A binder for this site on a bacterial MarR family transcriptional regulator faces a mixed surface, where greasy side chains lie among charged and polar groups on helices and their connecting loops. Covering the greasy parts is favorable, but any polar group stripped of water along the way needs a new partner. All the structures here are predicted, and each verdict on binding is computed from them, not measured.

The target sequence: MSEKKTTVSPLEEHLGLWMRRVSNHVSQRFADGLAAREIAVAEWVLLRELFNAAAEPSALAERIGMTRGAITKIVDKLVAKGFAQRVSREDDRRFQRVELTAAGKKIVPILAEIADANDAACFAGLHKSERTQLIALLKKLADTMELRYIPTE

The starting binder, a 70-residue minibinder: MLTYEDVVDDMYIEAVANFWDRELTQAYVRRLERLRRRGGSEEEFERAYEQFRTAAREFFFYGSFPFDLQ

This is the structural model for those sequences.
């Protein structure tokens, strides 16, 4: 071992590598599944938030962790696709809410099934108890690291 | 025309869509803010956006560590 250093810790010894590889696969497979329906993942996020109730753009931005401008861009795409519409209050046209159209309400359950199937298929190699334990460990790490999933803005 | 606000919006949209690291995204937003304060051109904002996309994509594919890429 004197002339050439051949020992750098293999990346395969790092949990981070394996977490990244699994995450890459899960996210790519999901994006591909949505793309077959011409839905971007960011559009799915907004559709899901709107499924139960109309919302103001500022509330969507806060809950999702995007800027208001980003929400506007996604809403514009959903409106163009016929899945969402903007409605004004009778007494204040500046106060707008975003709601799903009938088509939007119909497509959300379909996309939700794709999301559920993707998760099930990606983790099918784990027993139910192993999946439960993995979720618990990831939540413990997230709490220990004080991670936040969505900024409050 | 590519403004500071447009680039920040697109950074967050793409990060959410691709499950890119939130802290990495916020770091690049702060770098973009500094560029805006120095009077960055539209061309410089475009380059900053592409730098973010490159870093986030490589981080996503190759690295479990923020500082080491494979």

The binder lays its first helix along the target's M66 to I74 stretch, while the following loop and the third helix reach toward the target's R20, N24 and S27. Each candidate is compared with the baseline, the best design up to that point. Substitutions always refer to the binder.

Q: What does R36→K do in the second helix?

A: Predicted affinity holds steady. Neither arginine nor lysine makes a lasting contact with the target, and the positive charge is preserved, so the interface has little reason to respond. The baseline keeps R36.

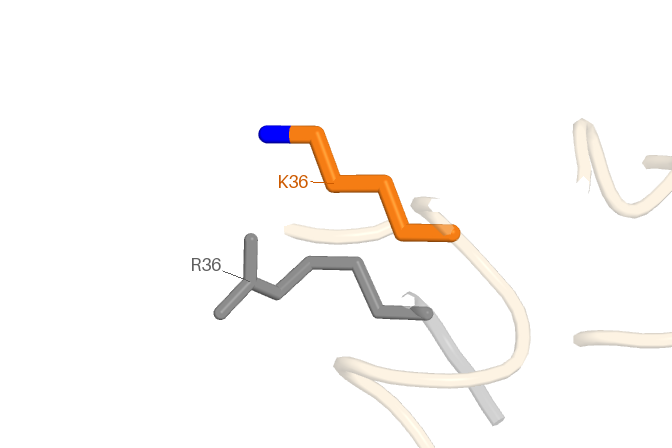
R36→K is shown with no target residue close enough to draw; in the close-ups, old side chains are gray, new ones orange and target residues blue. The close-ups each come from a single predicted structure, whose polar contacts are dashed; the text follows the consensus of the predictions, so the two can differ.

Q: How does V16→A/Q26→E, spanning the first two helices, fare?

A: The modelled interface deteriorates sharply, and the pair is dropped. V16 rests against the target's M66, while Q26 has no steady partner, and the candidate cannot be placed with confidence. Losing two methyl groups beside methionine is the likelier cause, but the added negative charge is not tested separately.

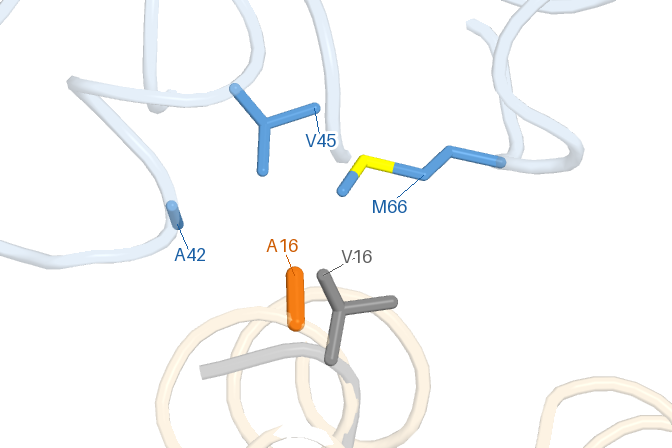
V16→A is shown near the target's A42, V45 and M66.

Q: What follows from lengthening an acid in the first helix, D9→E?

A: Predicted affinity falls steeply. D9 hydrogen-bonds to the target's T67 and fits against its G69, A70 and K73; glutamate yields no reliable pose. Since the charge is unchanged, reach probably matters, with one extra methylene carrying the carboxylate beyond its place. D9 stays.

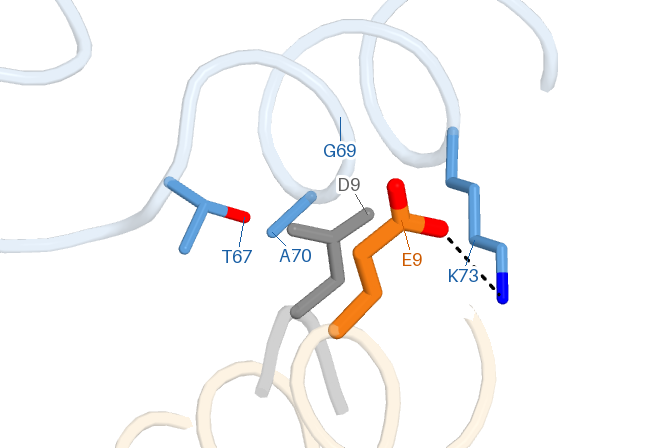
D9→E is shown beside the target's T67, G69, A70 and K73.

Q: Suppose the second helix takes R22→F?

A: The modelled interface is about as good as before. Arginine only grazes the target's G65, whereas phenylalanine lies against its P151 in a shifted pose. Aromatic rings often pair well with proline, but this pairing brings no net gain and is not kept.

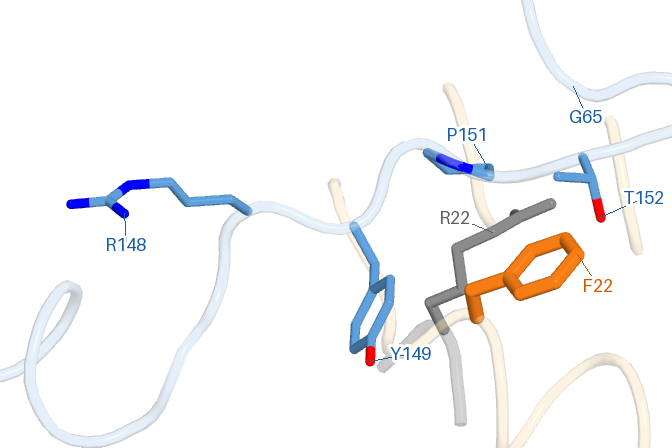
R22→F is shown with the target's G65, Y149 and P151.

Q: And F59→Y, which adds a hydroxyl in the third helix?

A: Little change in affinity is expected. F59 hydrogen-bonds through its backbone to the target's R20, and tyrosine has no persistent contact. That bond therefore seems to contribute little in this design. The baseline retains F59.

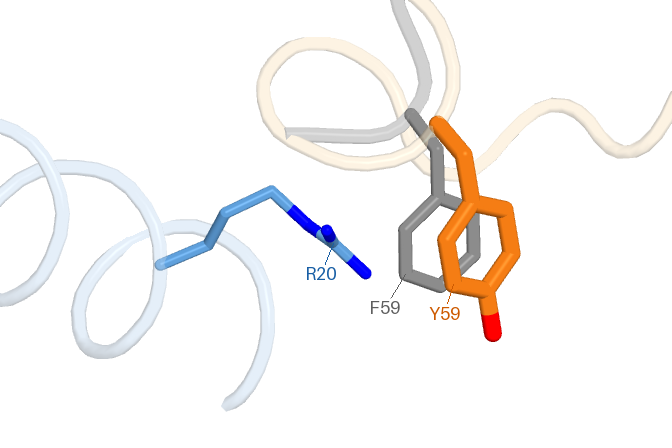
F59→Y is shown near the target's R20.

Q: What comes of D9→F/F59→L, in the first and third helices?

A: This pair is expected to reduce affinity greatly. The baseline has D9 bonded to the target's T67 and the backbone of F59 bonded to its R20; the candidate has no dependable placement. Given the glutamate result, suspicion falls on the bulky ring at position 9, though the two effects cannot be separated. Neither substitution is retained.

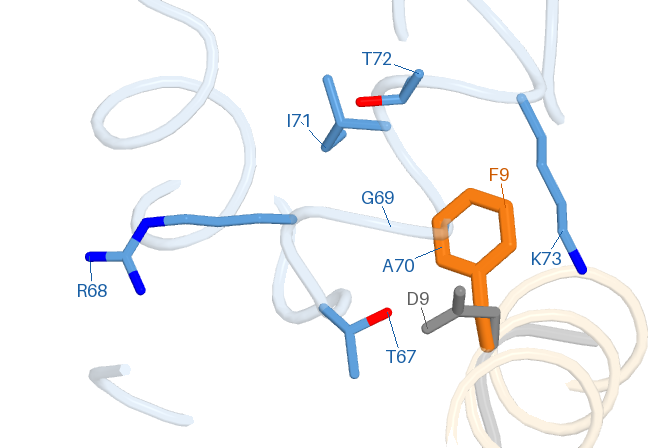
D9→F, laid onto the earlier design's pose, is shown with the target's T67, G69, A70 and K73.

Q: What happens with F19→L, in the loop after the first helix?

A: The modelled interface improves, and this becomes the baseline. Phenylalanine sits against the target's S27 and V41, while leucine meets its T152 as the pose shifts. The smaller, still hydrophobic side chain may let the binder settle differently, although that one new contact hardly explains the gain.

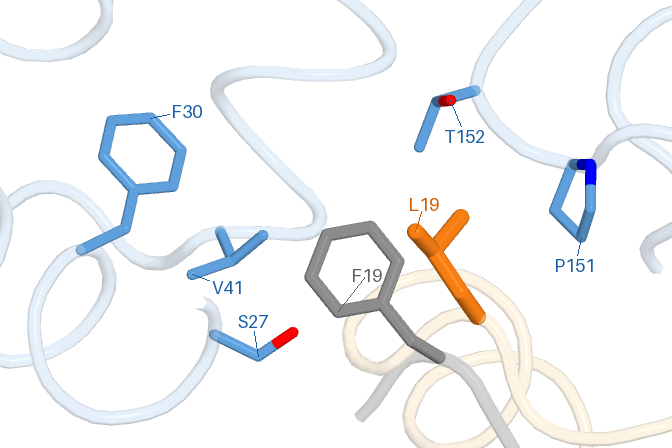
F19→L is shown among the target's S27, F30, V41 and T152.

Q: How does D9→L play out in the first helix?

A: Predicted affinity drops a long way, and no trustworthy pose emerges. Leucine branches much as aspartate does, but it has no charge and its side chain cannot hydrogen-bond to the target's T67. A similar outline is apparently not enough, so D9 remains.

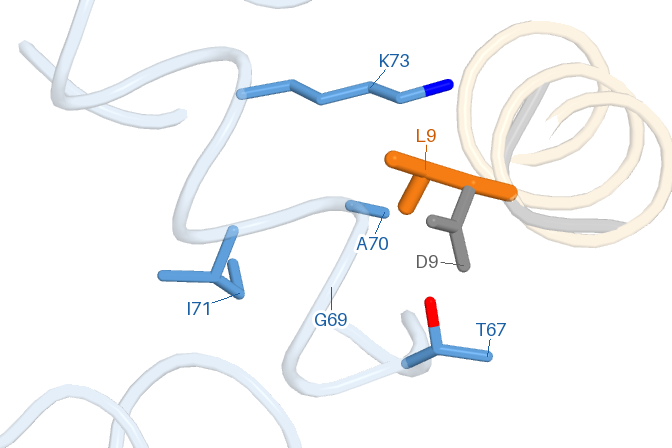
D9→L, laid onto the earlier design's pose, is shown with the target's T67, G69, A70 and K73.

Q: What about Y12→L, one turn along that helix?

A: The modelled interface deteriorates severely. Y12 lies against the target's M66 and T67, and with leucine the binder's placement becomes uncertain. A broad, flat ring may cover this loop in a way that a branched aliphatic group cannot. Tyrosine is kept.

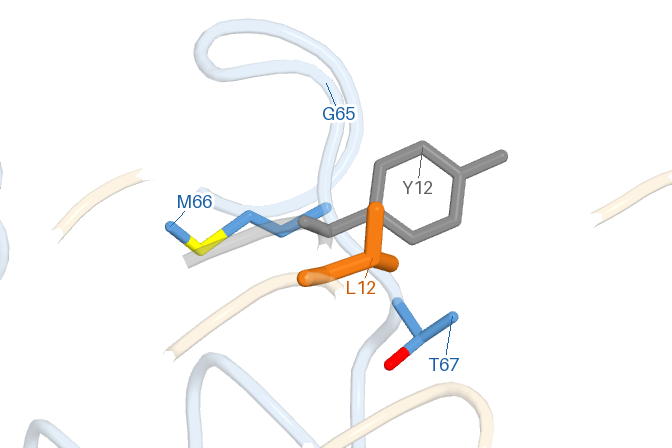
Y12→L is shown beside the target's G65, M66 and T67.

Q: Where does R22→Q, removing a charge from the second helix, lead?

A: Predicted affinity is essentially unchanged. The pose moves, yet glutamine brushes the target's G65 just as arginine does. The positive charge seems to count for little in this baseline, which keeps R22.

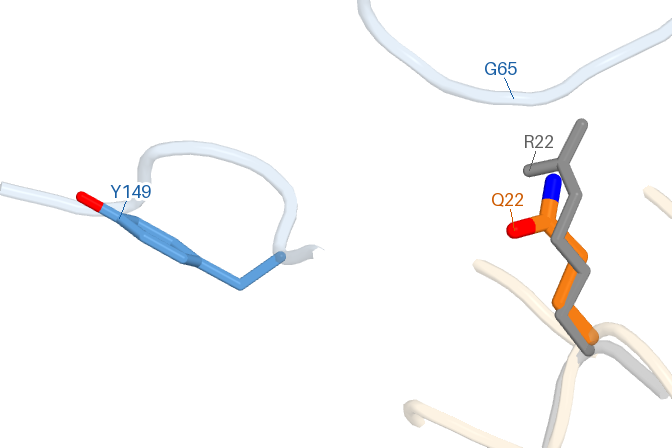
R22→Q is shown near the target's G65 and Y149.

Q: What is the effect of Y12→A in the first helix?

A: A large reduction in affinity is expected. Alanine removes the ring that covers the target's M66 and T67, and no confident placement results. Together with leucine, this suggests that a helix-friendly nonpolar residue does not suffice, though neither candidate distinguishes the ring's role from the hydroxyl's. Y12 stays.

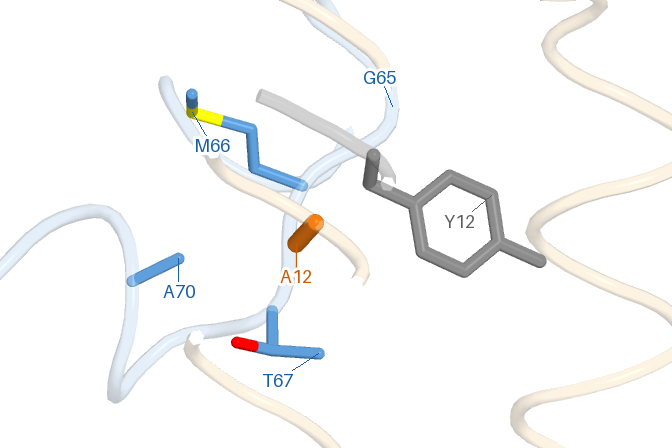
Y12→A is shown with the target's G65, M66, T67 and A70.

Q: How does the third helix respond to R53→K/F60→K?

A: Predicted affinity rises, and both lysines enter the baseline. Position 53 has no steady target contact before or after. F60 leans on the target's R20, which K60 only skims; the pose shifts, and the binder's I13 loses contact with the target's M66. These thinner contacts do not explain the improvement, and neither substitution can take the credit alone.

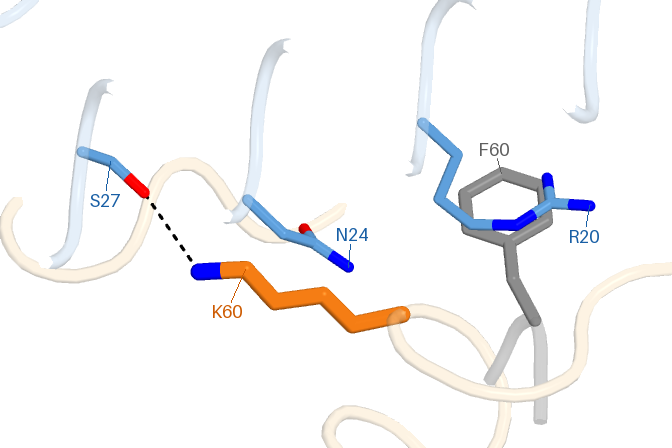
F60→K, with the old binder laid onto the new pose, is shown near the target's R20, N24 and S27.

Q: What does the first helix make of D9→S?

A: The modelled interface deteriorates, and D9 is retained. In a shifted pose, serine touches the target's A70 and hydrogen-bonds to its backbone, but lacks aspartate's bond to the target's T67 and its contacts with G69 and K73. Taking all the replacements together, this spot seems to want a side chain both short and negatively charged, which would suit the start of a target helix with a lysine nearby.

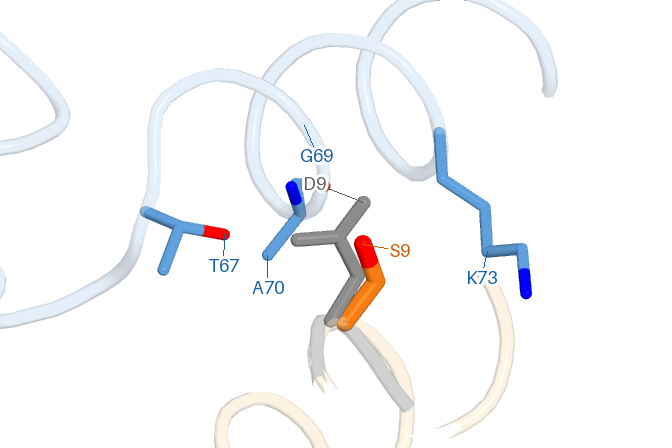
D9→S is shown beside the target's T67, G69, A70 and K73.

Q: What results from moving the branch point in the loop, L19→I?

A: This is expected to reduce affinity, so leucine stays. In the current baseline L19 lightly touches the target's S23 and S27; isoleucine grazes only S27, and the pose moves. Branching next to the backbone may constrain the loop, but such faint contacts offer no firm explanation.

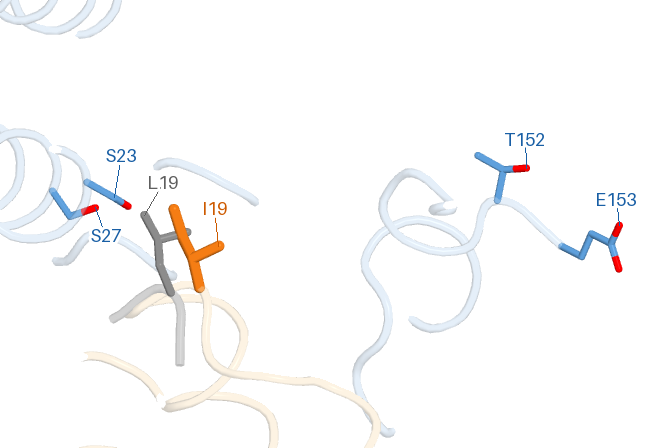
L19→I is shown with the target's S23, S27 and T152.

Q: How does A17→Y fare near the end of the first helix?

A: Predicted affinity falls drastically. Alanine nestles against the target's V41 and A42, while the tyrosine candidate finds no convincing pose. There is probably too little room for a large ring where the chains approach so closely. The substitution is discarded.

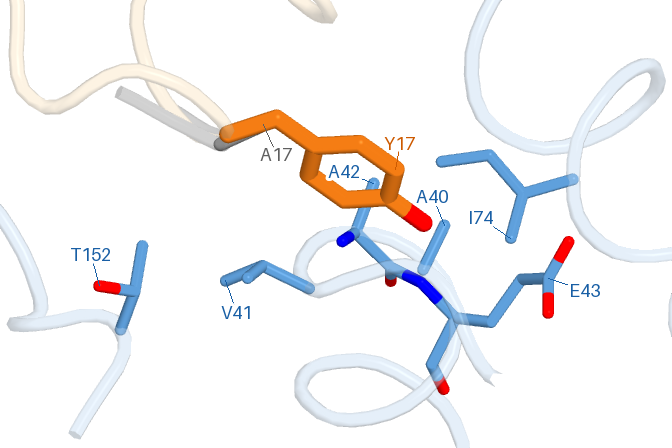
A17→Y, laid onto the earlier design's pose, is shown with the target's A40, V41, A42 and I74.

Q: And A17→N at the same position?

A: The modelled interface improves, giving a new baseline. Where alanine simply touches the target's V41 and A42, asparagine hydrogen-bonds to their backbone. As the pose adjusts, the binder's V16 trades the target's I64 for V41 and A42, and the binder's L19 settles against the target's S27. Backbone groups at the start of a helix often lack partners, and a compact amide can plausibly supply one without tyrosine's bulk.

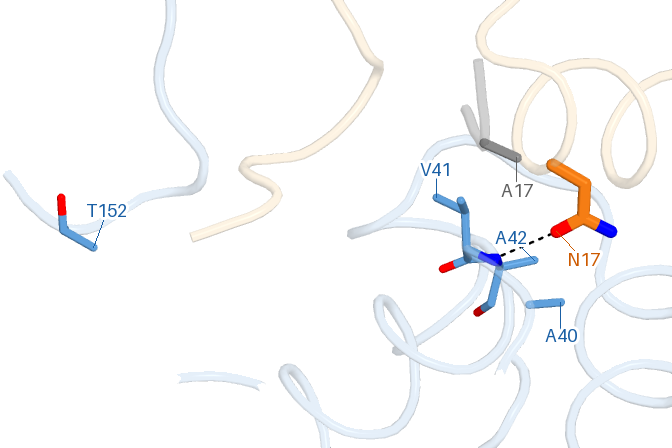
A17→N is shown beside the target's A40, V41 and A42.

Q: What happens when the second helix takes R22→L?

A: Predicted affinity falls, and R22 is kept. Arginine's light touch on the target's G65 disappears. Elsewhere, the binder's Y62 gains a backbone hydrogen bond to the target's R20, and the binder's L69 meets the target's V41 and makes a backbone bond to its R48. The contacts do not account for the decline. Phenylalanine and glutamine are tolerated in earlier baselines, so a general need for charge does not follow.

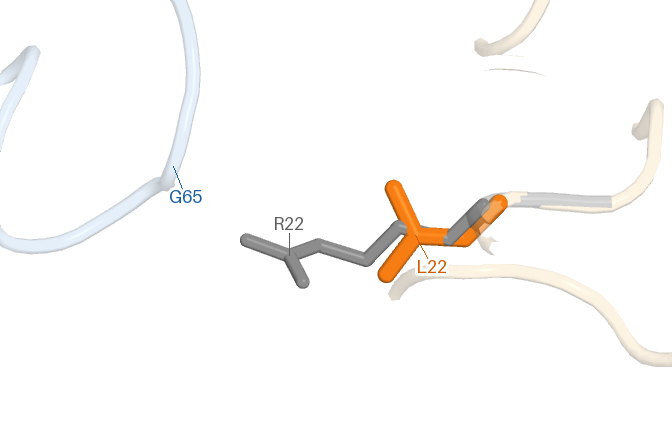
R22→L is shown near the target's G65.

Q: What does lengthening another first-helix acid, D10→E, do?

A: The modelled interface neither gains nor loses appreciably. D10 forms a salt bridge with the target's K73, which glutamate scarcely reaches, but the binder's D9 picks up a salt bridge to the same lysine. The neighboring acid may be compensating. The baseline keeps D10.

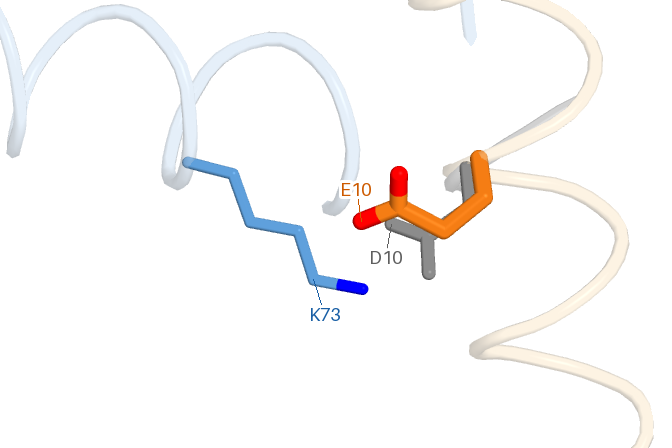
D10→E is shown with the target's K73.

Q: What comes of L19→F in the loop?

A: This is expected to enhance affinity, and it is carried forward. Leucine contacts the target's S27, Q28 and V41; phenylalanine keeps S27 and V41 in a shifted pose, and the binder's K60 comes to rest against the target's N24. This reverses an earlier favorable substitution, but the binder has since acquired N17, K53 and K60. The preferred side chain here appears to depend on how the rest of the binder sits.

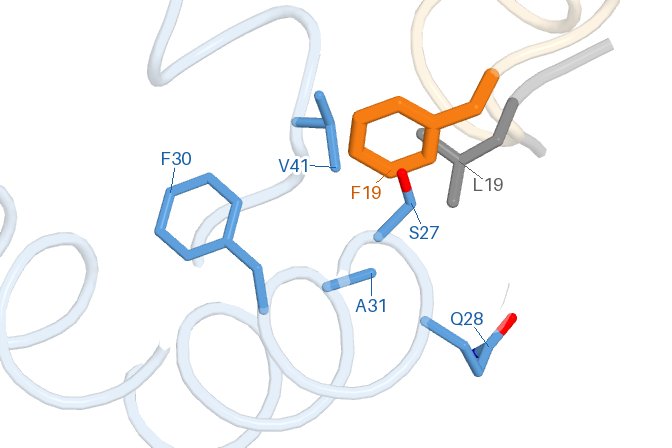
L19→F is shown among the target's S27, Q28, F30 and V41.

That candidate is the best overall. It differs from the start by A17→N/R53→K/F60→K, and its modelled interface is both confidently placed and far better than the original.

The final sequence: MLTYEDVVDDMYIEAVNNFWDRELTQAYVRRLERLRRRGGSEEEFERAYEQFKTAAREFKFYGSFPFDLQ

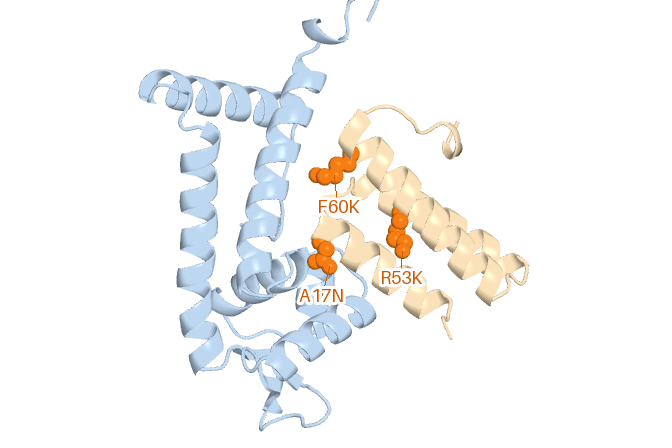
The final complex is shown with the target in pale blue, the binder in pale orange and the side chains that differ from the start as orange spheres.

The predictions favor a binder whose first helix carries most of the interface. They call for aspartate at position 9, hydrogen-bonded to the target's T67 and A70 backbone, and tyrosine at 12, covering the target's M66 and T67. The binder's D6 and D10 pair with the target's K73, with glutamate tolerated at 10. Nonpolar contact comes from the binder's I13, on the target's A70, K73 and I74, and from its V16, on the target's V41, A42 and M66, though neither position is tested alone.

At binder position 17, the models prefer a compact amide bonded to the backbone of the target's V41 and A42. With that in place, they favor phenylalanine at 19, against the target's S27 and V41. Around the edge, the binder's R22 bonds to the backbone of the target's I64 and G65, its K60 to the target's N24, and its Y62 backbone to the target's R20.

The predictions argue against a longer acid or an uncharged residue at binder position 9, smaller aliphatic side chains at 12, a large ring at 17 and, in the settings tried, isoleucine at 19 or leucine at 22.